The target is a regulator from Salmonella, possibly a single domain of it: MGESIITNIISIIRERQSADNAPVKIRDIADAAGLSIYQVRSYLEQLRAVGVLEKVNAGKGAPGLWRLL

The starting antibody Fv, numbered sequentially along each chain, is: VH: EVQLVQSGAEVKKPGASVKVSCKASGYTSTDYAMHWVRQAPGQGLEWIGGILPIVDIKYYRRKFQGRVTMTADTSTSTVYMELSSLRSEDTAVYYCARQIIRLDDPVRGIVYWGQGTLVTVSS VL: DVQVTQSPSSLSASVGDRVTITCRSSQSISDDDDYDFLSWYLHKPGKAPQLLIYDASTRLSGVPDRFSGSGSGTDFTLTISSLQPEDFATYYCLQVYGTPLTFGQGTKVEIK

Co-folded model of the target and the binder:
Amino acid sequence: MGESIITNIISIIRERQSADNAPVKIRDIADAAGLSIYQVRSYLEQLRAVGVLEKVNAGKGAPGLWRLL
Amino acid sequence: EVQLVQSGAEVKKPGASVKVSCKASGYTSTDYAMHWVRQAPGQGLEWIGGILPIVDIKYYRRKFQGRVTMTADTSTSTVYMELSSLRSEDTAVYYCARQIIRLDDPVRGIVYWGQGTLVTVSS
Amino acid sequence: DVQVTQSPSSLSASVGDRVTITCRSSQSISDDDDYDFLSWYLHKPGKAPQLLIYDASTRLSGVPDRFSGSGSGTDFTLTISSLQPEDFATYYCLQVYGTPLTFGQGTKVEIK
Repeated sequence: MGESIITNIISIIRERQSADNAPVKIRDIADAAGLSIYQVRSYLEQLRAVGVLEKVNAGKGAPGLWRLL
Repeated sequence: EVQLVQSGAEVKKPGASVKVSCKASGYTSTDYAMHWVRQAPGQGLEWIGGILPIVDIKYYRRKFQGRVTMTADTSTSTVYMELSSLRSEDTAVYYCARQIIRLDDPVRGIVYWGQGTLVTVSS
Repeated sequence: DVQVTQSPSSLSASVGDRVTITCRSSQSISDDDDYDFLSWYLHKPGKAPQLLIYDASTRLSGVPDRFSGSGSGTDFTLTISSLQPEDFATYYCLQVYGTPLTFGQGTKVEIK
């Protein structure tokens, strides 16, 4: 109840990024948020396009890694 | 549909500060980013930074860090940009611009723009 | 930082002409999920900028179909198939692949 999906996603990224000082896997965000990969990717790409997140590529075929800027 | 209305033109001396407001009306969601973009006379568009109010994230282009502050007042649906230590090269039209973040039919572009605020910095 | 450079800086054209504007980025701004992080804006003096195309080729709802975008990677094109009187303006590309967001320097389309 109550919290927007954006707030939830950003909270997850902040907590994980703070703990490890490392970018966060999209699977981990989806699992923690209780959302599908499709839903999370849509939000992450929009947040990237507004300039608050970056996508860090770990190589061809690797899962997407995300970092709060 | 969202309309953005900015505060009026300002004339400032070098070294002063200016605070431009941007008030939203119409349907308003908490899921948006607000960008600030300027255009100096004879120049192109320049992105200054943005704010994502729902999570209080602010991000400024490096050349403006230390001089710019962006804030939001959700009770009045207003976002502010304050630029300090003004110089003559800060003379420009300043635009606020809103991007909605949503799952259904997302648009990865800046759709809603304010009318612009002319800030003139002269001695 | 990702830089984007437009060509030409200006052009003169007549109503009915086909106009082509290019935007070249300093690095690829496409990713392996098939997104192209480039948008096109129209700007007239005294008015706010206006989004035309996002994701390189997707027209915003309400934008006339004479506007089309193409390209991927580092090379992108905005085409106006038959220039109309209301199309005389300055056009900007914007990359949103990485921060800071950066505009091209603009292309002014003037009446001949």

All structures and changes in binding described here are computed, not measured.

Trial 1 changes light tyrosine 35 to phenylalanine, and the predicted verdict is unchanged binding. Both rings lie against target Glu45, so the hydroxyl appears to add little. The starting design remains the baseline, the best design so far, on which each new trial is built.

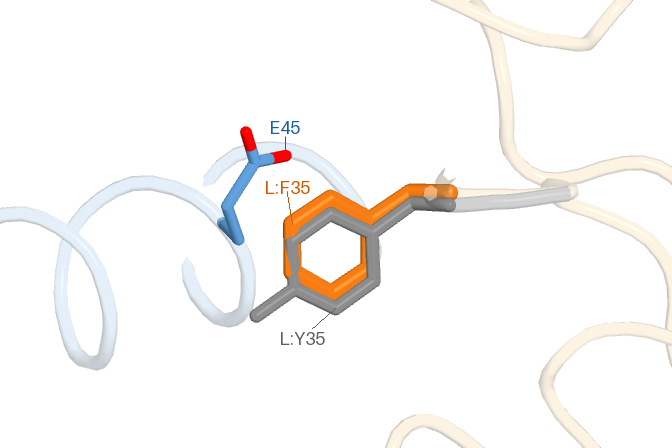
Light tyrosine 35 to phenylalanine beside target Glu45, with the old side chain in gray, the new one in orange and the target in blue. In every panel, a dashed line is a polar contact in that particular model; only those that persist from model to model count as bonds in the text.

Trial 2 changes light isoleucine 29 to leucine. According to the prediction, this variant binds no differently from the baseline. Neither isomer makes lasting contact with the target, and isoleucine stays.

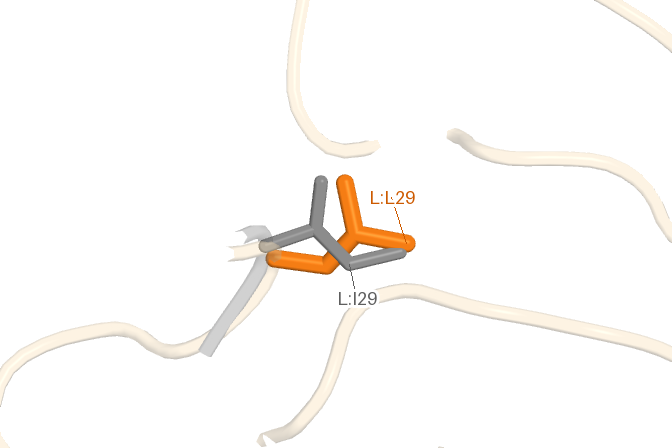
Light isoleucine 29 to leucine, with no target residue near enough to draw.

Trial 3 changes light threonine 99 to asparagine, which, per the model, probably boosts affinity. Asparagine preserves the hydrogen bond to the backbone of target Gly51 and also reaches target Leu69. Elsewhere, heavy Asp31 gains a hydrogen bond to target Ser4. The longer polar side chain may fit this spot better, and it joins the baseline.

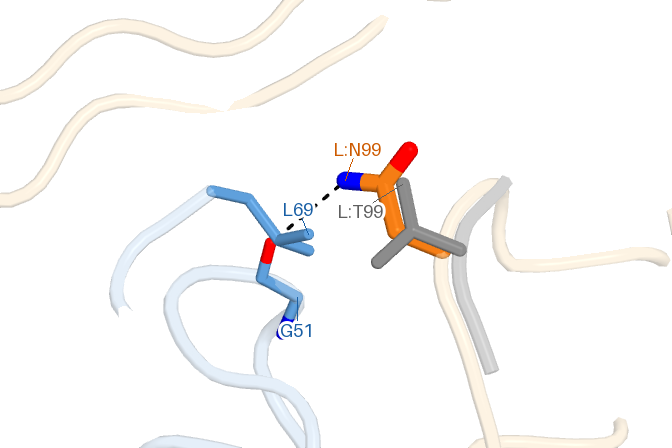
Light threonine 99 to asparagine, with target Gly51 and Leu69.

Trial 4 changes heavy isoleucine 100 to proline and light phenylalanine 37 to methionine. The computed verdict is improved binding. Proline only grazes target Gln46, as isoleucine does, and methionine replaces the ring against target Arg48, while the bond from heavy Asp31 to target Ser4 disappears. These contacts do not explain the gain. Proline might stiffen its loop, or flexible methionine might fit more easily, but neither is tested alone. Both are carried forward.

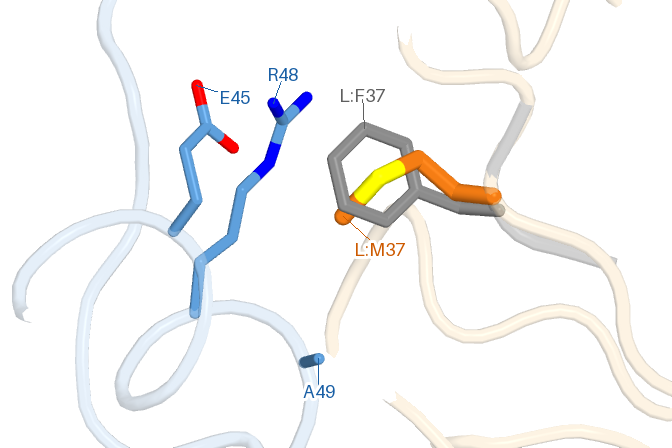
Light phenylalanine 37 to methionine, with target Glu45, Arg48 and Ala49.

Trial 5 changes light aspartate 33 to serine and light tyrosine 35 to glutamate. The variant is predicted to bind much like the baseline. Light Asp33 forms salt bridges with target Arg41 and Lys55, and light Tyr35 rests on target Glu45, whereas neither replacement holds a contact. The aspartate also sits near the like charge of Glu45, so relief of repulsion may offset the losses. Neither substitution is kept.

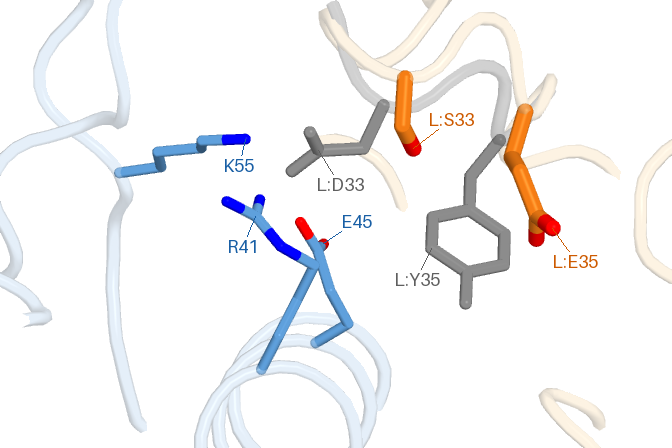
Light aspartate 33 to serine and tyrosine 35 to glutamate, with target Arg41, Glu45 and Lys55.

Trial 6 changes light tyrosine 97 to histidine, which the model suggests does not alter affinity. Histidine retains the packing and backbone hydrogen bond with target Arg48 and adds another hydrogen bond to it, while heavy Ile57 loses touch with target Arg14. The new bond may do little more than replace one to water. Tyrosine stays.

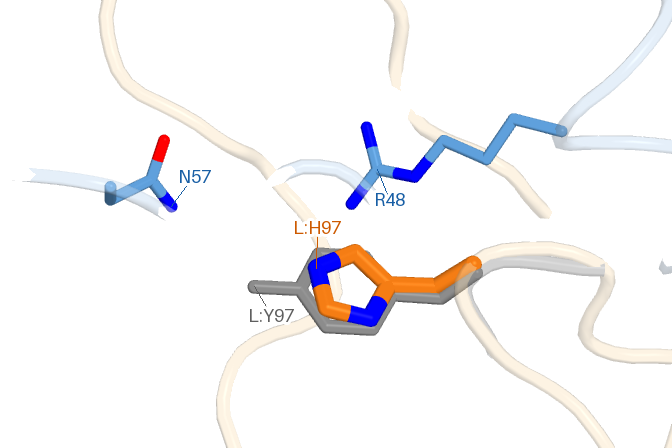
Light tyrosine 97 to histidine, with target Arg48 and Asn57.

Trial 7 changes heavy arginine 108 to tyrosine, and the modelled verdict is unchanged binding. Arginine lies along Glu45, Gln46 and Ala49 of a target helix. Tyrosine covers the first two, and light Met37 picks up Ala49. Covering this surface may matter more than carrying a positive charge. The baseline keeps arginine.

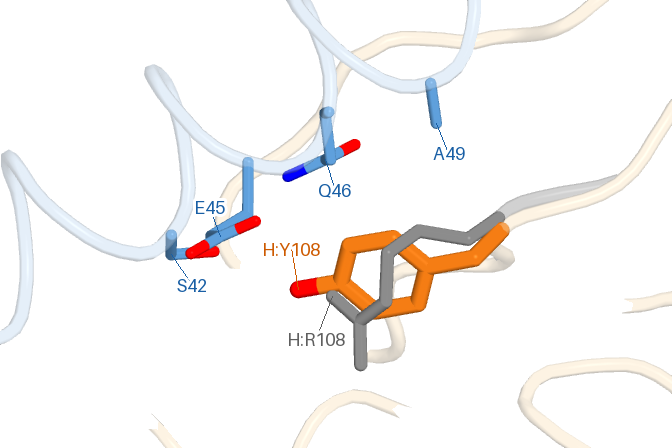
Heavy arginine 108 to tyrosine, with target Ser42, Glu45, Gln46 and Ala49.

Trial 8 changes heavy tyrosine 59 to threonine. According to the prediction, the variant binds about as well as the baseline. Tyrosine spans target Val50, Gly51 and Val52 and hydrogen-bonds to the Val50 backbone, while the shorter threonine scarcely reaches them. New contacts from heavy Asp31 to target Ser4 and light Met37 to target Ala49 may compensate, or the ring may contribute less than it appears to. Tyrosine is retained.

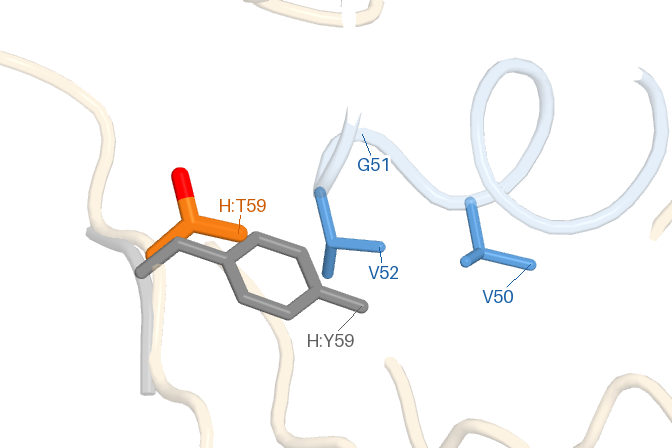
Heavy tyrosine 59 to threonine, with target Val50, Gly51 and Val52.

Trial 9 changes light aspartate 31 to tryptophan and light methionine 37 to glutamate. Per the model, the pair probably lowers affinity sharply. Tryptophan gives up the aspartate's salt bridges to target Arg48 and Lys55 and merely brushes Arg48. Glutamate keeps methionine's contact with Arg48 and adds a salt bridge, but brings negative charge close to target Glu45. The lost bridges, the new repulsion or both could be responsible, and the pair is discarded.

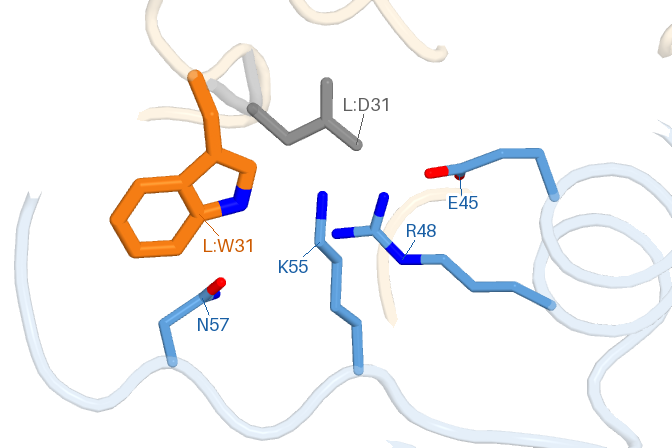
Light aspartate 31 to tryptophan, with target Glu45, Arg48, Lys55 and Asn57.

Trial 10 changes heavy leucine 52 to lysine and light aspartate 31 to glutamate. The predicted verdict is greatly reduced binding. In the baseline, the leucine meets target Val52 and the aspartate pairs with target Arg48 and Lys55. The variant cannot be placed reliably on the target, so its contacts are unknown. Putting a charge against valine is chemically harsher than lengthening an acid, but the two effects are not separated. Neither substitution is kept.

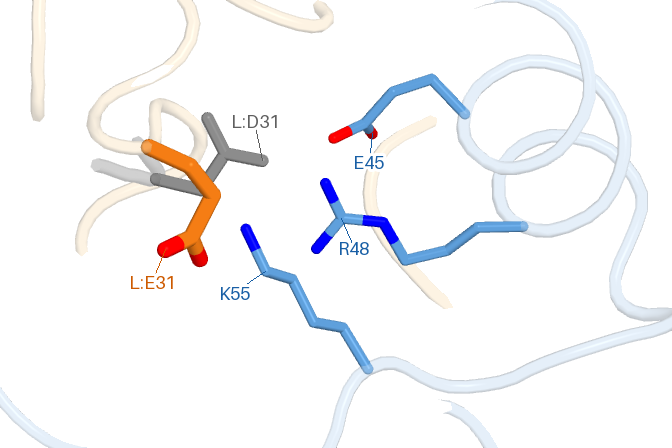
Light aspartate 31 to glutamate, with target Glu45, Arg48 and Lys55.

Trial 11 changes heavy proline 106 to leucine, and the variant is expected to bind worse than the baseline. Either residue sits against target Gln46, but with leucine, heavy Arg108 loses its contact with target Ala49. Proline's constrained backbone may hold heavy CDR3 in a shape that follows the target helix. Proline stays.

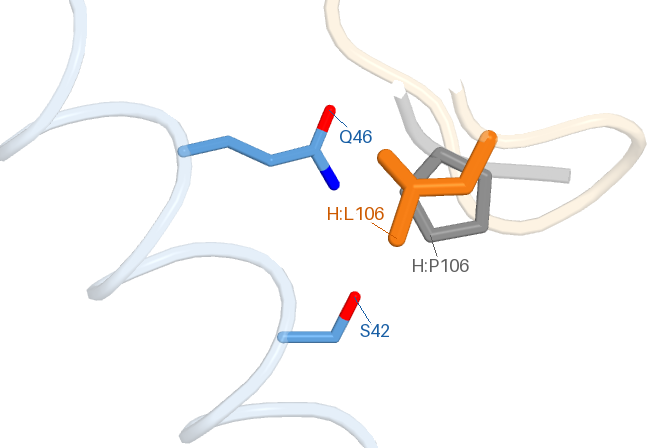
Heavy proline 106 to leucine, with target Ser42 and Gln46.

Trial 12 changes heavy glutamine 99 to tryptophan, which, per the model, probably causes a large drop in affinity. Glutamine contacts target Val50, whereas tryptophan meets target Gln46 and Ala49 and the antibody shifts position. Some contacts form elsewhere, but heavy His35, Val55 and Ile57 part from target Val50, Thr7 and Ile10, respectively. The indole seems too bulky for this site and is not adopted.

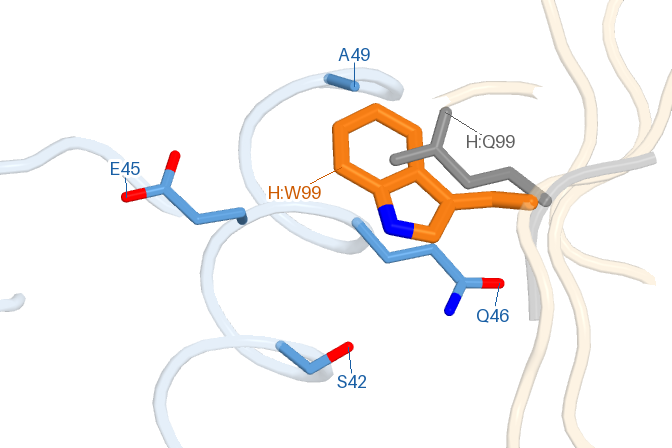
Heavy glutamine 99 to tryptophan, with the old binder overlaid on the new pose beside target Ser42, Glu45, Gln46 and Ala49.

Trial 13 changes light aspartate 31 to tryptophan and light aspartate 33 to glutamine. The computed verdict is unchanged binding. The salt bridges of both acids vanish, as does their repulsion with target Glu45, although light Asp34 now approaches that residue. Tryptophan settles against target Lys55 and Ala58, and glutamine finds no stable partner. Tolerance of tryptophan here casts suspicion on light Glu37 in trial 9, though the tryptophan sits differently in the two variants. The baseline stands.

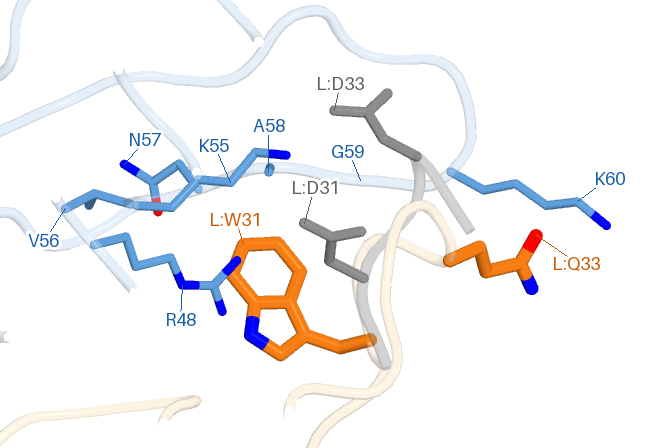
Light aspartate 31 to tryptophan and aspartate 33 to glutamine, with target Arg48 and Lys55 through Lys60.

Trial 14 changes light leucine 101 to glutamine. According to the prediction, this variant binds worse than the baseline. Leucine only skims target Ala49, Val50 and Gly51, while glutamine hydrogen-bonds to the backbones of the first two. However, light Tyr97 loses its hold on target Arg48, and light Asn99 its bond to target Gly51. The new bonds apparently come at the expense of neighbouring ones, and leucine stays.

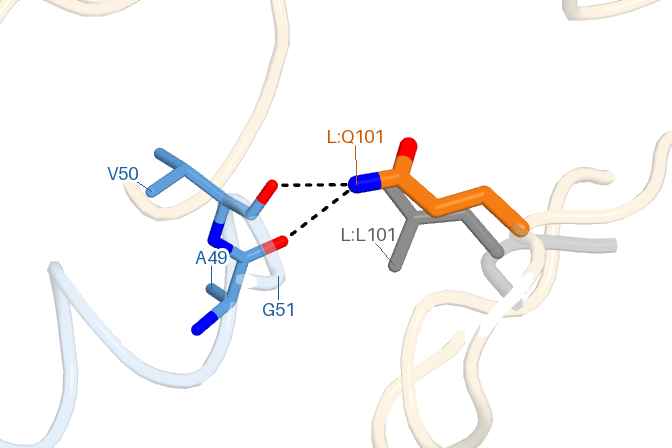
Light leucine 101 to glutamine, with target Ala49, Val50 and Gly51.

Trial 15 changes light proline 100 to threonine, which the model indicates probably boosts affinity. Neither residue steadily touches the target, so the effect seems indirect, perhaps through a more flexible light CDR3. Light Asp34 gains a salt bridge to target Lys55, while also nearing target Glu45, and a backbone hydrogen bond to target Arg48 passes from light Tyr97 to light Tyr35. Heavy Ile57 loses contact with target Ile10 and Arg14. Threonine joins the baseline.

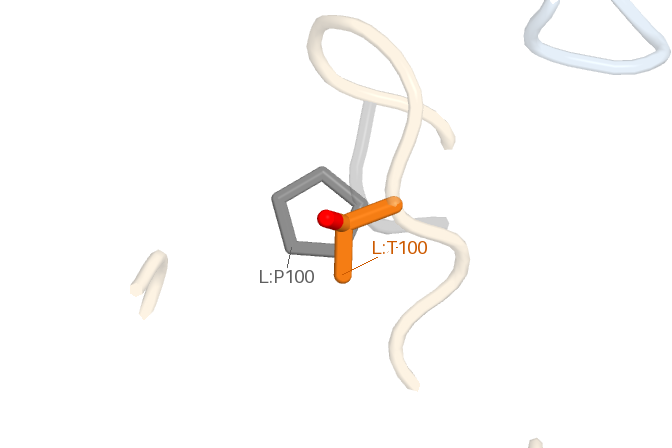
Light proline 100 to threonine, with no target residue near enough to draw.

Trial 16 changes light aspartate 31 to threonine, and the predicted verdict is unchanged binding. In the new baseline the aspartate no longer forms its earlier salt bridges and, like threonine, only brushes target Asn57. That probably explains why its charge is dispensable. The substitution is not kept.

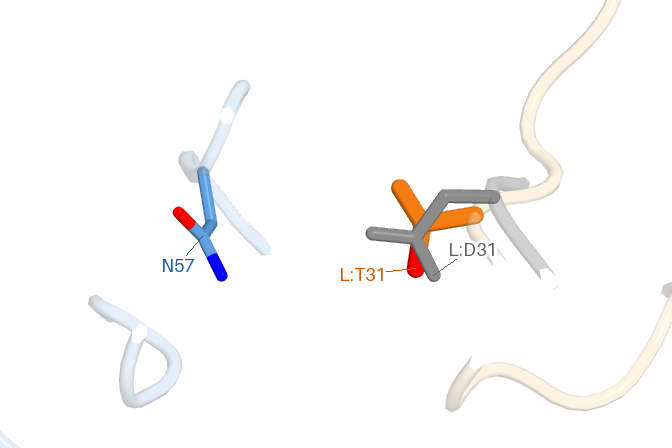
Light aspartate 31 to threonine, with target Asn57.

Trial 17 changes heavy aspartate 31 to glutamate and heavy alanine 33 to valine. The variant is modelled to bind no differently from the baseline. Glutamate keeps the contacts with target Ser4 and Ile6 and adds a hydrogen bond to the backbone of target Ile5. Valine, like alanine, meets target Val50, while heavy Ile101 trades target Val50 for Leu47. Modest enlargement appears to be accommodated without benefit, and the baseline stands.

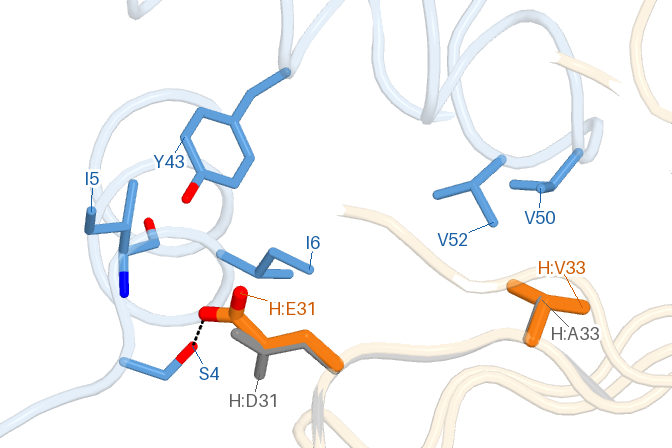
Heavy aspartate 31 to glutamate and alanine 33 to valine, with target Ser4, Ile5, Ile6, Tyr43, Val50 and Val52.

Trial 18 changes light leucine 60 to alanine, which, per the model, probably does not alter affinity. Neither side chain engages the target from this light CDR2 position, and leucine stays.

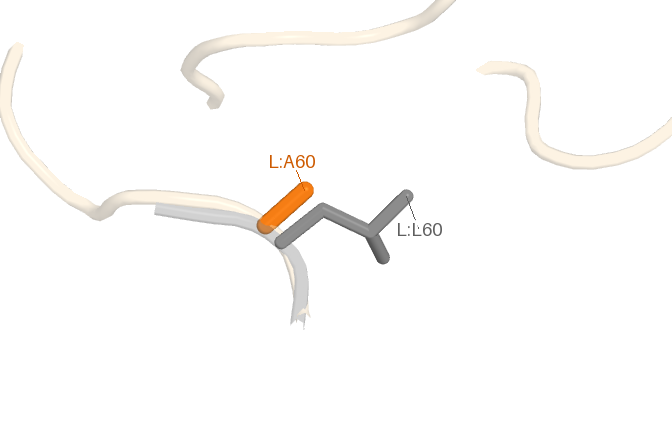
Light leucine 60 to alanine, with no target residue near enough to draw.

The best design overall is the baseline from trial 15. It carries heavy isoleucine 100 to proline, light phenylalanine 37 to methionine, light threonine 99 to asparagine and light proline 100 to threonine. It is predicted to bind far better than the starting design, with a confidently modelled interface.

Its sequence is: VH: EVQLVQSGAEVKKPGASVKVSCKASGYTSTDYAMHWVRQAPGQGLEWIGGILPIVDIKYYRRKFQGRVTMTADTSTSTVYMELSSLRSEDTAVYYCARQPIRLDDPVRGIVYWGQGTLVTVSS VL: DVQVTQSPSSLSASVGDRVTITCRSSQSISDDDDYDMLSWYLHKPGKAPQLLIYDASTRLSGVPDRFSGSGSGTDFTLTISSLQPEDFATYYCLQVYGNTLTFGQGTKVEIK

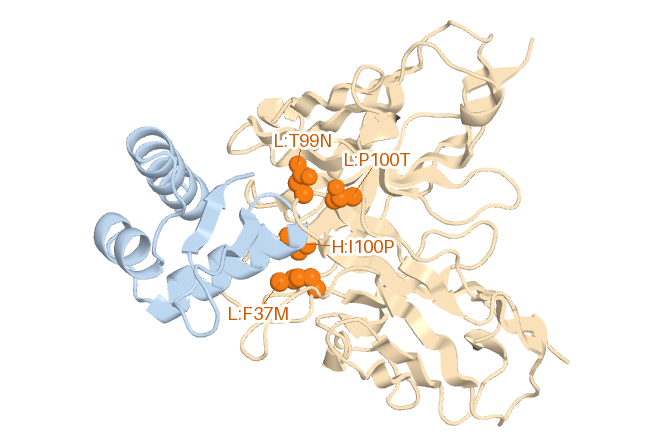
The whole final complex, with the target in pale blue, the binder in pale orange and the side chains that differ from the start as orange spheres.

The predictions favor a binder whose heavy chain covers a largely nonpolar target surface. Heavy Ala33, His35, Gln99 and Ile101 surround target Val50, heavy Leu52 meets target Val52, and heavy Ile54 and Val55 cover target Ile6, Thr7 and Ile10. Heavy Ile101, Leu103, Pro106 and Arg108 follow the target helix from Gln39 to Ala49, with a backbone hydrogen bond from heavy Arg102 to target Gln46. Here the model prefers a moderately sized side chain at heavy 99, proline at heavy 106 and, on evidence from paired substitutions only, proline at heavy 100 and a nonpolar residue at heavy 52. Heavy 59 and 108 tolerate quite different side chains.

On the light chain, the predictions favor asparagine at 99 to reach target Leu69, threonine over proline at 100, and leucine over glutamine at 101. An uncharged residue such as methionine probably suits light 37, against target Arg48 and Ala49. Acids in light CDR1 offer mixed returns, perhaps because target Glu45 lies among the basic residues they pair with. The things to avoid, as modelled, are a bulky ring at heavy 99, new hydrogen bonds that displace existing contacts and, less certainly, lysine at heavy 52 or glutamate at light 37.